# Reshaping a minibinder for an Evansella flavoprotein

The target is a flavoprotein from Evansella, or possibly one domain of it. Its binding site is mainly a face of beta strands beside a short helical stretch, with both hydrophobic and charged side chains.

Target sequence: MNNNFQGTIDRFLTAWRNCSLSDLSRFIDESYQAREIRDGEPQDFGYEESIKGWEQAFGFVRENNGEWVVNQISAMELNEDEVMAVLTGTLILNGEIMKTGNLFFETFKKSSDGEWRIVRSYIETGVPMKKLNNILLT

Starting binder sequence: SLEEILEELAEAAGPPARIQIAALEWVLDRFFELEDPEAIENYESNLNWLLDDFERHFGGPEARRLAERFRRELREERRRR

Structure prediction before any mutation:
Amino acid sequence: MNNNFQGTIDRFLTAWRNCSLSDLSRFIDESYQAREIRDGEPQDFGYEESIKGWEQAFGFVRENNGEWVVNQISAMELNEDEVMAVLTGTLILNGEIMKTGNLFFETFKKSSDGEWRIVRSYIETGVPMKKLNNILLT
Amino acid sequence: SLEEILEELAEAAGPPARIQIAALEWVLDRFFELEDPEAIENYESNLNWLLDDFERHFGGPEARRLAERFRRELREERRRR
């Protein structure tokens, strides 16, 4: 695994845990495309909607004194300039971890300025935490 | 079967890809759990969306053949359901 990439994803996860939109948005490429699945329904969206979604999520977490629980499960090189990472994420609210979380397939691409940015996401929501933990044990 | 093709893809891609394939297998399990025809069609599209990234990882003709076989069998399974 490219160490420059690992540093990038570590900083991305730190920004997420800190609810820092200004830091996190720097990792999202302007060409970003995503598909998020909610109750089996796909929703496709781009960069602008992604930024709004992160803003709303971070606002909610701050207002409710929540804590992000986010983990890198794995990363797979697609080519010299692209890596796909599998991430999991959920929340602790009122001292209790949620029973479901999200499974992320995040494609990072190395831009011409040498920085790694997310260009594509596939997101499964409402995944039982038991299933997410089983993927970790693979 | 579709699960067998994913196992063959994992063997072809090697150890770094096994966790990604296991995560993809979870998405495939969702496809098989659905009963609504429109939701099943959506999940065929979802699996193809993910496989696009995985194909760029697969460097050999065997892996490409397996990915194409996966897409074909997925389409046939969706039609049966």
């Amino acid at each position: 695994m490219n160490n420059n990439f690992q540093g990038t994803i570590d900083r991305f996860l730190t920004a997420w845990r800190n609810c820092s939109l200004s830091d996190l948005s720097r990792f999202i490429d302007e060409s970003y495309q995503a598909r998020e699945i909610r109750d089996g329904e796909p929703q496709d969206f781009g960069y602008e909607e992604s930024i709004k979604g992160w803003e709303q999520a971070f606002g909610f977490v701050r207002e409710n004194n929540g804590e992000w629980v986010v983990n890198q499960i794995s990363a797979m090189e697609l080519n010299e300039d692209e890596v796909m990472a599998v991430l999991t994420g959920t929340l602790i609210l009122n001292g209790e971890i949620m029973k479901t979380g999200n499974l992320f397939f995040e494609t990072f691409k190395k831009s011409s300025d040498g920085e790694w940015r997310i260009v594509r996401s596939y997101i499964e929501t409402g995944v039982p935490m038991k299933k997410l933990n089983n993927i970790l044990l693979t | 079967s579709l699960e067998e093709i994913l196992e063959e893809l994992a063997e072809a891609a090697g150890p770094p890809a096994r966790i990604q394939i296991a995560a993809l297998e979870w998405v495939l399990d969702r496809f098989f759990e659905l009963e609504d025809p429109e939701a099943i069609e959506n999940y065929e599209s979802n699996l193809n969306w993910l496989l696009d990234d995985f194909e760029r990882h697969f460097g050999g003709p065997e892996a490409r053949r397996l990915a194409e076989r996966f897409r074909r069998e997925l389409r046939e399974e969706r039609r049966r359901r």

The 81-residue binder meets this site with its second and third helices. All structures here are computed, and each replacement's effect is deduced from the modelled interface rather than measured. Each variant is built from and compared with the parent sequence, meaning the best design so far. Replacements are always in the binder.

## Ser45Thr/Asn46Gln/Arg56Ile

Q: What does Ser45Thr/Asn46Gln/Arg56Ile do to affinity for the target?

A: It lowers predicted affinity sharply. In the parent's third helix, Ser45 and Asn46 hydrogen-bond to target Arg35, Asn46 also bonds to target Tyr122, and Arg56 forms a salt bridge with target Glu82. The variant cannot be placed reliably on the target, and no single replacement can be blamed.

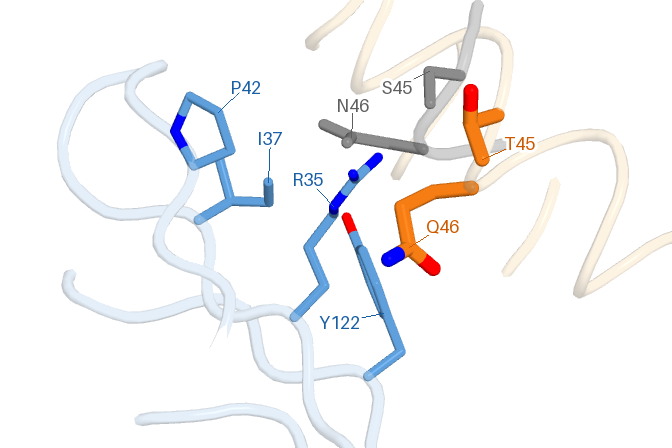
Asn46Gln and Ser45Thr, with old side chains in gray, new ones in orange, and target Arg35, Ile37, Pro42 and Tyr122 in blue. Only one of the repeated predictions is pictured each time, with dashes for its possible hydrogen bonds; only those that persist from model to model count as bonds in the text.

## Leu50Ile

Q: Leu50Ile would impair recognition of the target. True?

A: Not true; predicted recognition improves greatly. On the third helix, Leu50 rests against target Phe105 and Tyr122, whereas Ile50 keeps only Tyr122. Meanwhile, binder Ile19 gains target Ala75, Met76 and Met84, and binder Gln20 loses its hydrogen bond to target Ser74. Branching nearer the backbone may let the helices settle differently. This variant becomes the parent sequence.

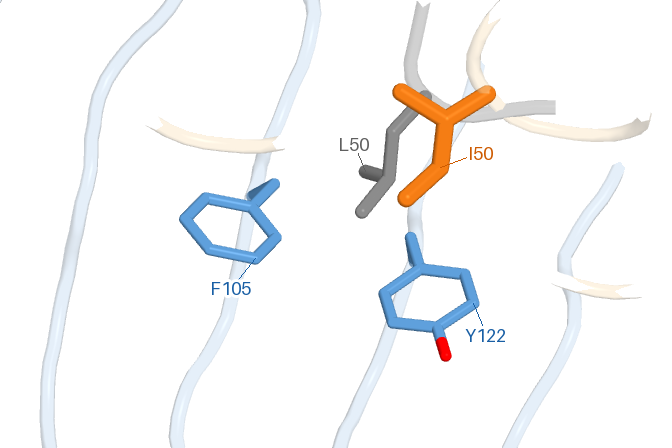
Leu50Ile beside target Phe105 and Tyr122.

## Gln20Phe/Asn42Val/Trp49Gln

Q: Is Gln20Phe/Asn42Val/Trp49Gln likely to make the binder stickier toward the target?

A: No, it is predicted to be far less sticky, with no dependable binding arrangement. In the parent, Gln20 touches target Leu78 and Met84, Asn42 bonds to the backbone of target Gly40, and Trp49 spreads across target Ala34, Arg35 and Arg120 through Tyr122. Losing that broad ring is a plausible cause, though it is not tested alone.

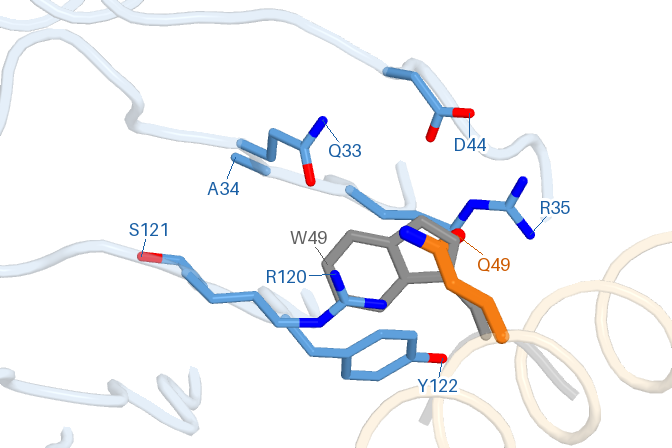
Trp49Gln laid onto the earlier design's pose, near target Ala34, Arg35, Arg120 and Tyr122.

## Glu33Gln

Q: Would Glu33Gln tighten or loosen the grip on the target?

A: Loosen it greatly, the prediction says. Glu33, on the second helix, forms a salt bridge with target Lys131, while Gln33 makes no lasting contact. Glutamine is similar in size but neutral, which suggests that the negative charge matters in this parent.

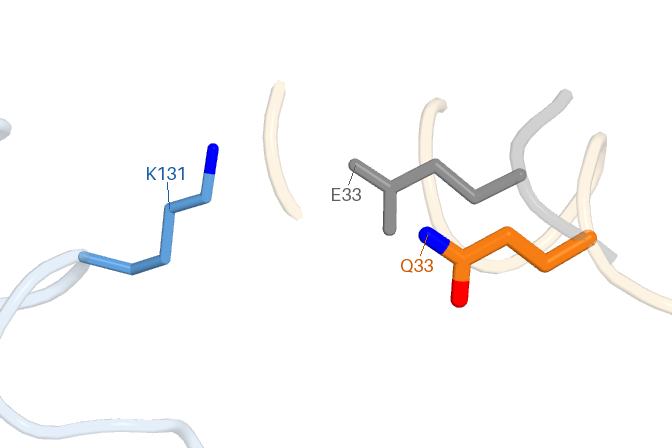
Glu33Gln beside target Lys131.

## Ile19Lys/Asn46Ser/Gly59Lys

Q: What does Ile19Lys/Asn46Ser/Gly59Lys do to affinity?

A: It lowers computed affinity substantially. The binder shifts, and position 19 leaves the patch around target Met76, Met84 and Val86 for Ile73, Thr138 and the Leu136 backbone. Ser46 keeps the bond to target Arg35 but loses Ile37, and Lys59, in a loop, only grazes target Leu78 and Asn79. These effects cannot be separated here.

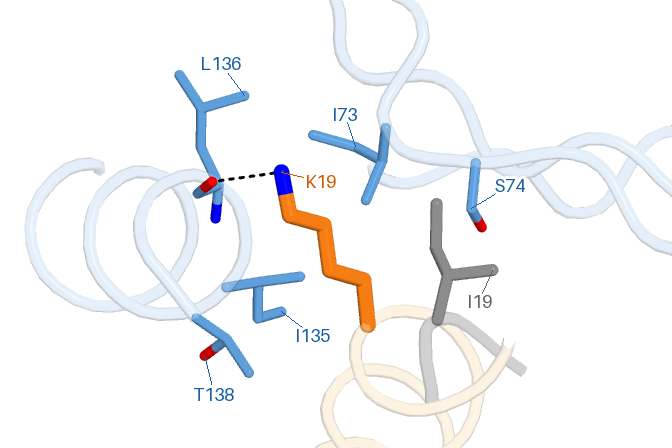
Ile19Lys near target Ile73, Leu136 and Thr138, with the old binder laid onto the new pose.

## Glu33Tyr/Ser45Tyr/Phe58Leu

Q: Glu33Tyr/Ser45Tyr/Phe58Leu would impair recognition. True?

A: True, modelled recognition is severely impaired. Tyr33 gives up the salt bridge to target Lys131, Tyr45 lies against target Arg35 without serine's hydrogen bonds, and loop residue 58 loses touch with target Leu78. The binder also shifts. The lost charge echoes Glu33Gln, but any of these replacements could contribute.

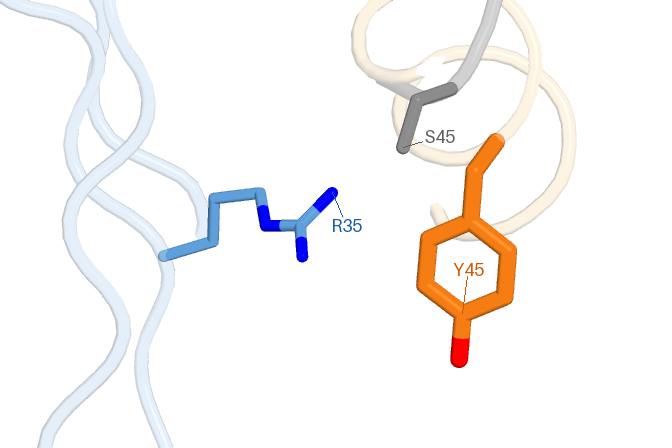
Ser45Tyr beside target Arg35.

## Ile19Lys/Trp26Ile/Phe54Met

Q: Is Ile19Lys/Trp26Ile/Phe54Met likely to make the binder stickier?

A: Yes, it is predicted to be stickier. The binder shifts, and Lys19 again bonds to the backbone of target Leu136. Ile26 keeps target Leu103 while exchanging Glu124 and Val127 for Lys131 and Ile135. Flexible Met54 reaches target Met84, where the parent's Phe54 has no stable contact. Since Lys19 also appears in a losing variant, the hydrophobic refitting may be what helps. All three replacements are carried forward.

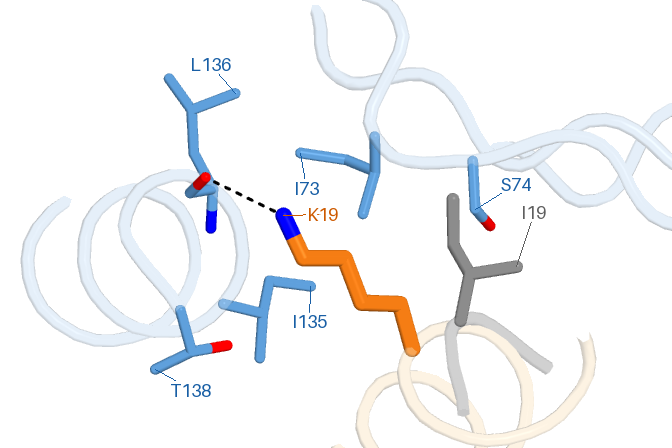
Ile19Lys among target Ile73, Leu136 and Thr138, with the old binder superimposed on the new pose.

## Asp29Gln/Arg30Ser/Asn46Ser

Q: Would Asp29Gln/Arg30Ser/Asn46Ser tighten or loosen the grip?

A: It is expected to loosen it. Gln29 loses the salt bridge to target Lys131. Ser30 hydrogen-bonds to target Glu124, but lacks arginine's charge and its reach to the target backbone at Thr125 and Gly126. Ser46 still bonds to target Arg35. Removing complementary charges from the second helix is a likely cost.

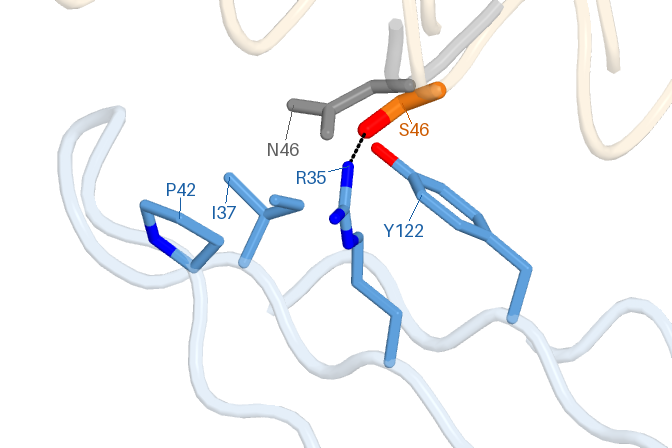
Asn46Ser with target Arg35, Ile37, Pro42 and Tyr122.

## Lys19Phe/Asn46Arg/Ile50Leu

Q: What does Lys19Phe/Asn46Arg/Ile50Leu do to affinity?

A: It lowers predicted affinity steeply. Phe19 touches target Leu136 but cannot supply lysine's hydrogen bond. Arg46 gains a salt bridge with target Asp44, yet brings positive charge close to target Arg35. Leu50 adds contact with target Met84 but reverses an earlier favorable replacement. Each is a possible liability.

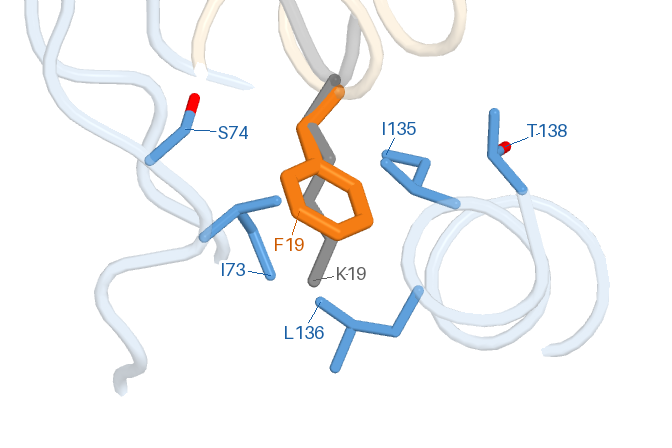
Lys19Phe near target Ile73, Ser74, Ile135 and Leu136.

## His57Arg

Q: His57Arg would impair recognition. True?

A: True, recognition is predicted to suffer. At this third-helix position, both side chains lie against target Met76 and Leu78, but only histidine hydrogen-bonds to the backbone of target Glu77. Its compact ring probably positions that bond better than arginine's long chain can.

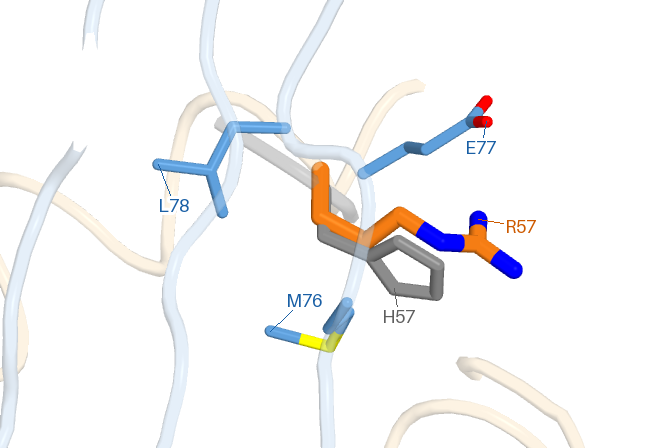
His57Arg with target Met76, Glu77 and Leu78.

## Pro16Gln/Ala17Glu/Arg30Met

Q: Is Pro16Gln/Ala17Glu/Arg30Met likely to make the binder stickier?

A: No, it is expected to be much less sticky. Pro16 and Ala17 only brush target Met76, whereas Gln16 bonds to the backbone of target Ala75 and Glu17 leans on Met76. Met30 touches target Val127, Pro128 and Lys131 but forfeits arginine's backbone bonds and its salt bridge with target Glu124. That loss, or placing a charge beside methionine, may outweigh the gains.

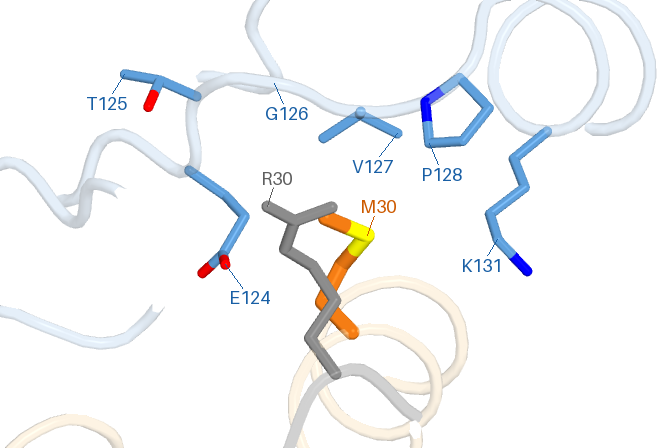
Arg30Met near target Glu124, Val127, Pro128 and Lys131.

## Gln20Pro/Ser45Val/Asn46Ser

Q: Would Gln20Pro/Ser45Val/Asn46Ser tighten or loosen the grip?

A: Tighten it, according to the prediction. Pro20 trades glutamine's hydrogen bonds for a seat against target Ser74, Met76 and Val86, and its place early in the second helix may make proline tolerable. Val45 rests on target Arg35 instead of bonding to it, while Ser46 bonds to both target Arg35 and Tyr122. Ser46 also occurs in losing variants, so the credit belongs to the combination, which becomes the parent sequence.

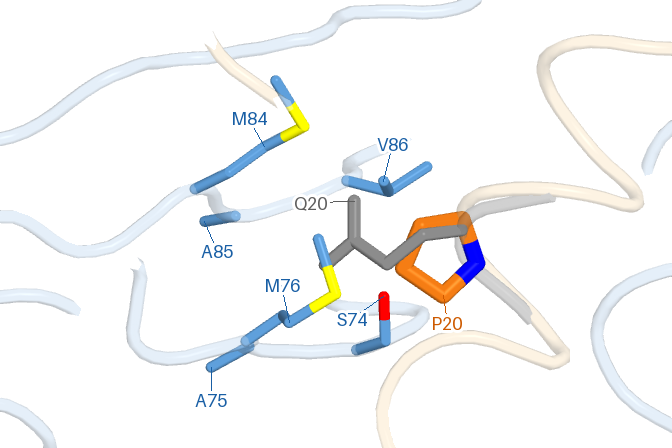
Gln20Pro with target Ser74, Met76, Met84 and Val86.

## Ala17Leu/Asp29Glu/Trp49Phe

Q: What does Ala17Leu/Asp29Glu/Trp49Phe do to affinity?

A: It lowers modelled affinity greatly. Leu17 meets target Met76, and Glu29 preserves the salt bridge to target Lys131. Phe49 stays against target Arg120 and Tyr122, but loses Gln33, Ala34, Arg35 and the bond to the Ser121 backbone. Phenylalanine lacks tryptophan's breadth and ring NH, making it the likeliest cause, though it is not isolated.

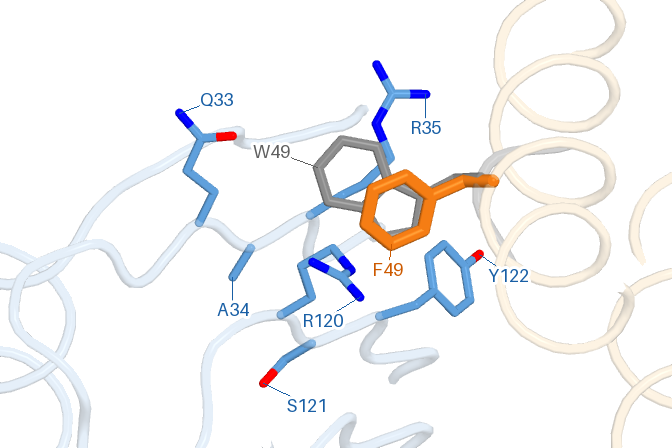
Trp49Phe among target Gln33, Ala34, Arg35, Arg120, Ser121 and Tyr122.

## Ile26Val/Ala39Gly/Ile50Leu

Q: Ile26Val/Ala39Gly/Ile50Leu would impair recognition. True?

A: True, computed recognition declines. The shorter Val26 loses target Lys131, and Gly39 gives up a faint contact with target Gly40 and may make the third helix floppier. Leu50 touches target Phe105 and Tyr122, as Ile50 does in this parent. The outcome fits a preference for Ile50 that its direct contacts do not explain.

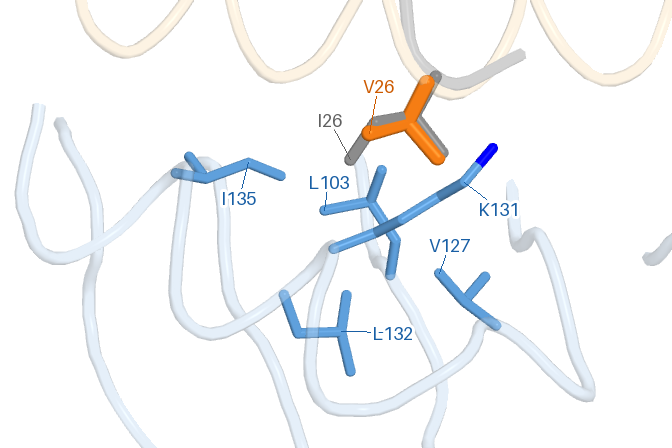
Ile26Val near target Leu103, Val127, Lys131 and Ile135.

## Lys19Ile/Asn42Arg/Met54Phe

Q: Is Lys19Ile/Asn42Arg/Met54Phe likely to make the binder stickier?

A: No, far less sticky is the prediction. Ile19 loses target Thr138 and the bond to the Leu136 backbone. Arg42 retains target Pro42 but loses the hydrogen bonds to Arg35 and Gly40. Phe54 touches target Met76 as well as Met84, which apparently fails to offset the missing polar contacts.

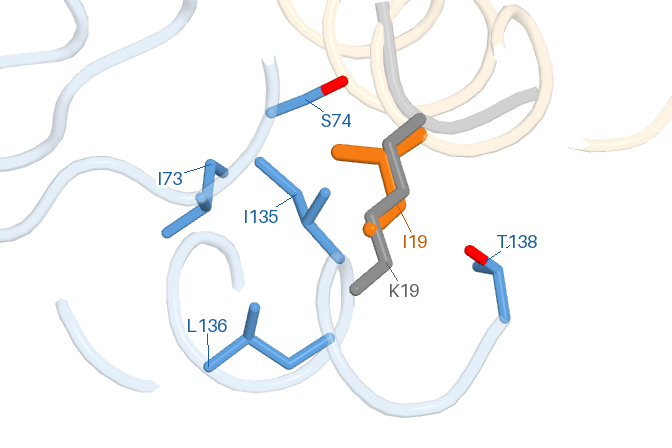
Lys19Ile beside target Ile73, Ser74, Leu136 and Thr138.

## Asp53Ser

Q: Would Asp53Ser tighten or loosen the grip?

A: It loosens the predicted grip. Asp53, on the third helix, hydrogen-bonds to target Thr107 and forms a salt bridge with target Arg120. Ser53 makes neither interaction, touching target Leu78 and Met84 instead. A carboxylate seems better suited to this pairing of a hydroxyl and a positive charge.

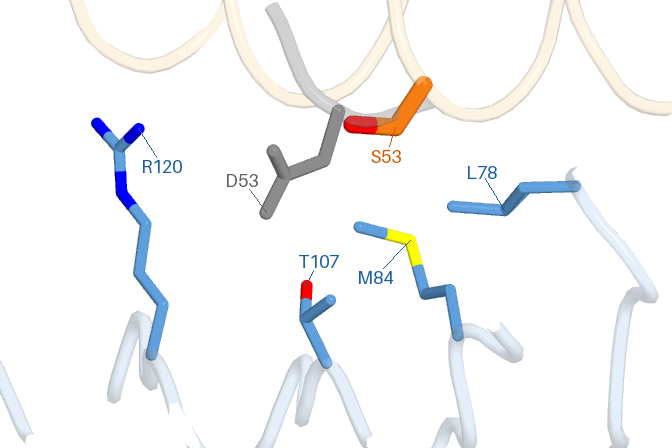
Asp53Ser with target Leu78, Met84, Thr107 and Arg120.

## Ile26Tyr

Q: What does Ile26Tyr do to affinity?

A: It leaves predicted affinity about unchanged, so Ile26 stays. Tyr26 keeps target Val127 and Lys131 and exchanges Leu103 and Ile135 for Glu124. Binder Asp29, Arg30 and Glu33 lose their salt bridges, while binder Ala23 gains target Ile135. New packing may compensate, so those bridges do not appear essential in every setting.

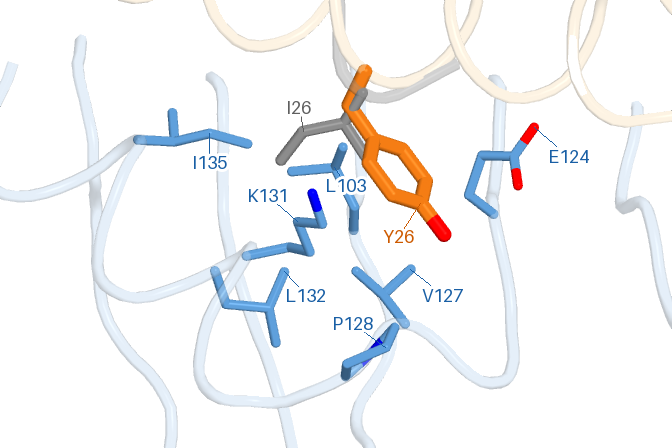
Ile26Tyr near target Leu103, Glu124, Val127, Lys131 and Ile135.

## Val45Ile

Q: Val45Ile would impair recognition. True?

A: Not true; modelled recognition stays about steady. Both side chains lean on target Arg35, and the extra carbon finds no new partner. Binder Met54 gains target Phe105 without evident benefit. The parent sequence is retained.

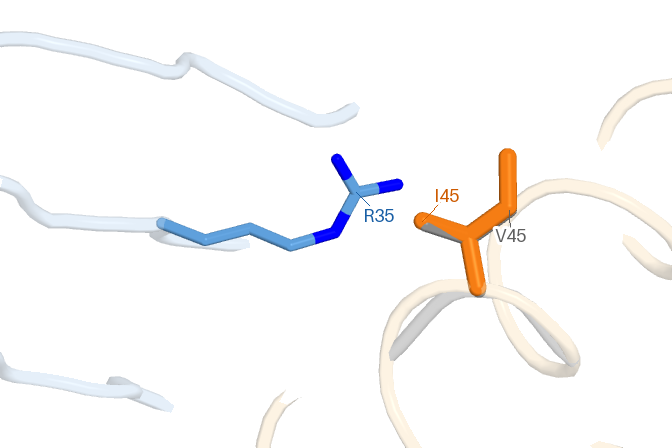
Val45Ile beside target Arg35.

## What this target wants from a binder

The best design overall carries Ile19Lys/Gln20Pro/Trp26Ile/Ser45Val/Asn46Ser/Leu50Ile/Phe54Met and is predicted to bind far better than the starting design.

Final binder sequence: SLEEILEELAEAAGPPARKPIAALEIVLDRFFELEDPEAIENYEVSLNWILDDMERHFGGPEARRLAERFRRELREERRRR

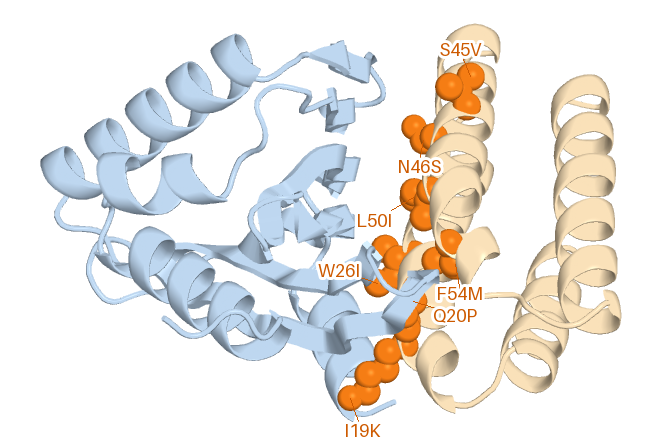
The final complex, with the target in pale blue, the binder in pale orange, and side chains that differ from the start as orange spheres.

On the binder's third helix, the predictions favor Ile50 against target Phe105 and Tyr122, Asp53 facing target Thr107 and Arg120, and His57 at the backbone of target Glu77. Single replacements support each choice. Grouped replacements point, less firmly, to a broad Trp49 spanning target Arg35 to Tyr122, a hydrogen-bonding Asn42, a small polar residue at 46, and Met54 against target Met84. Position 45 accepts valine or isoleucine.

On the second helix, the predictions favor Lys19 reaching the backbone of target Leu136 and Pro20 near target Met76, each within its tested combination. Position 26 accepts isoleucine or tyrosine. Acidic residues at 29 and especially 33 suit target Lys131, and Arg30 suits target Glu124.

The predictions argue against neutralizing binder Glu33 or Asp53, restoring Leu50, or putting arginine at 57. More tentatively, they also discourage shrinking Trp49, removing Arg30, or placing a long side chain at 46 beside target Arg35.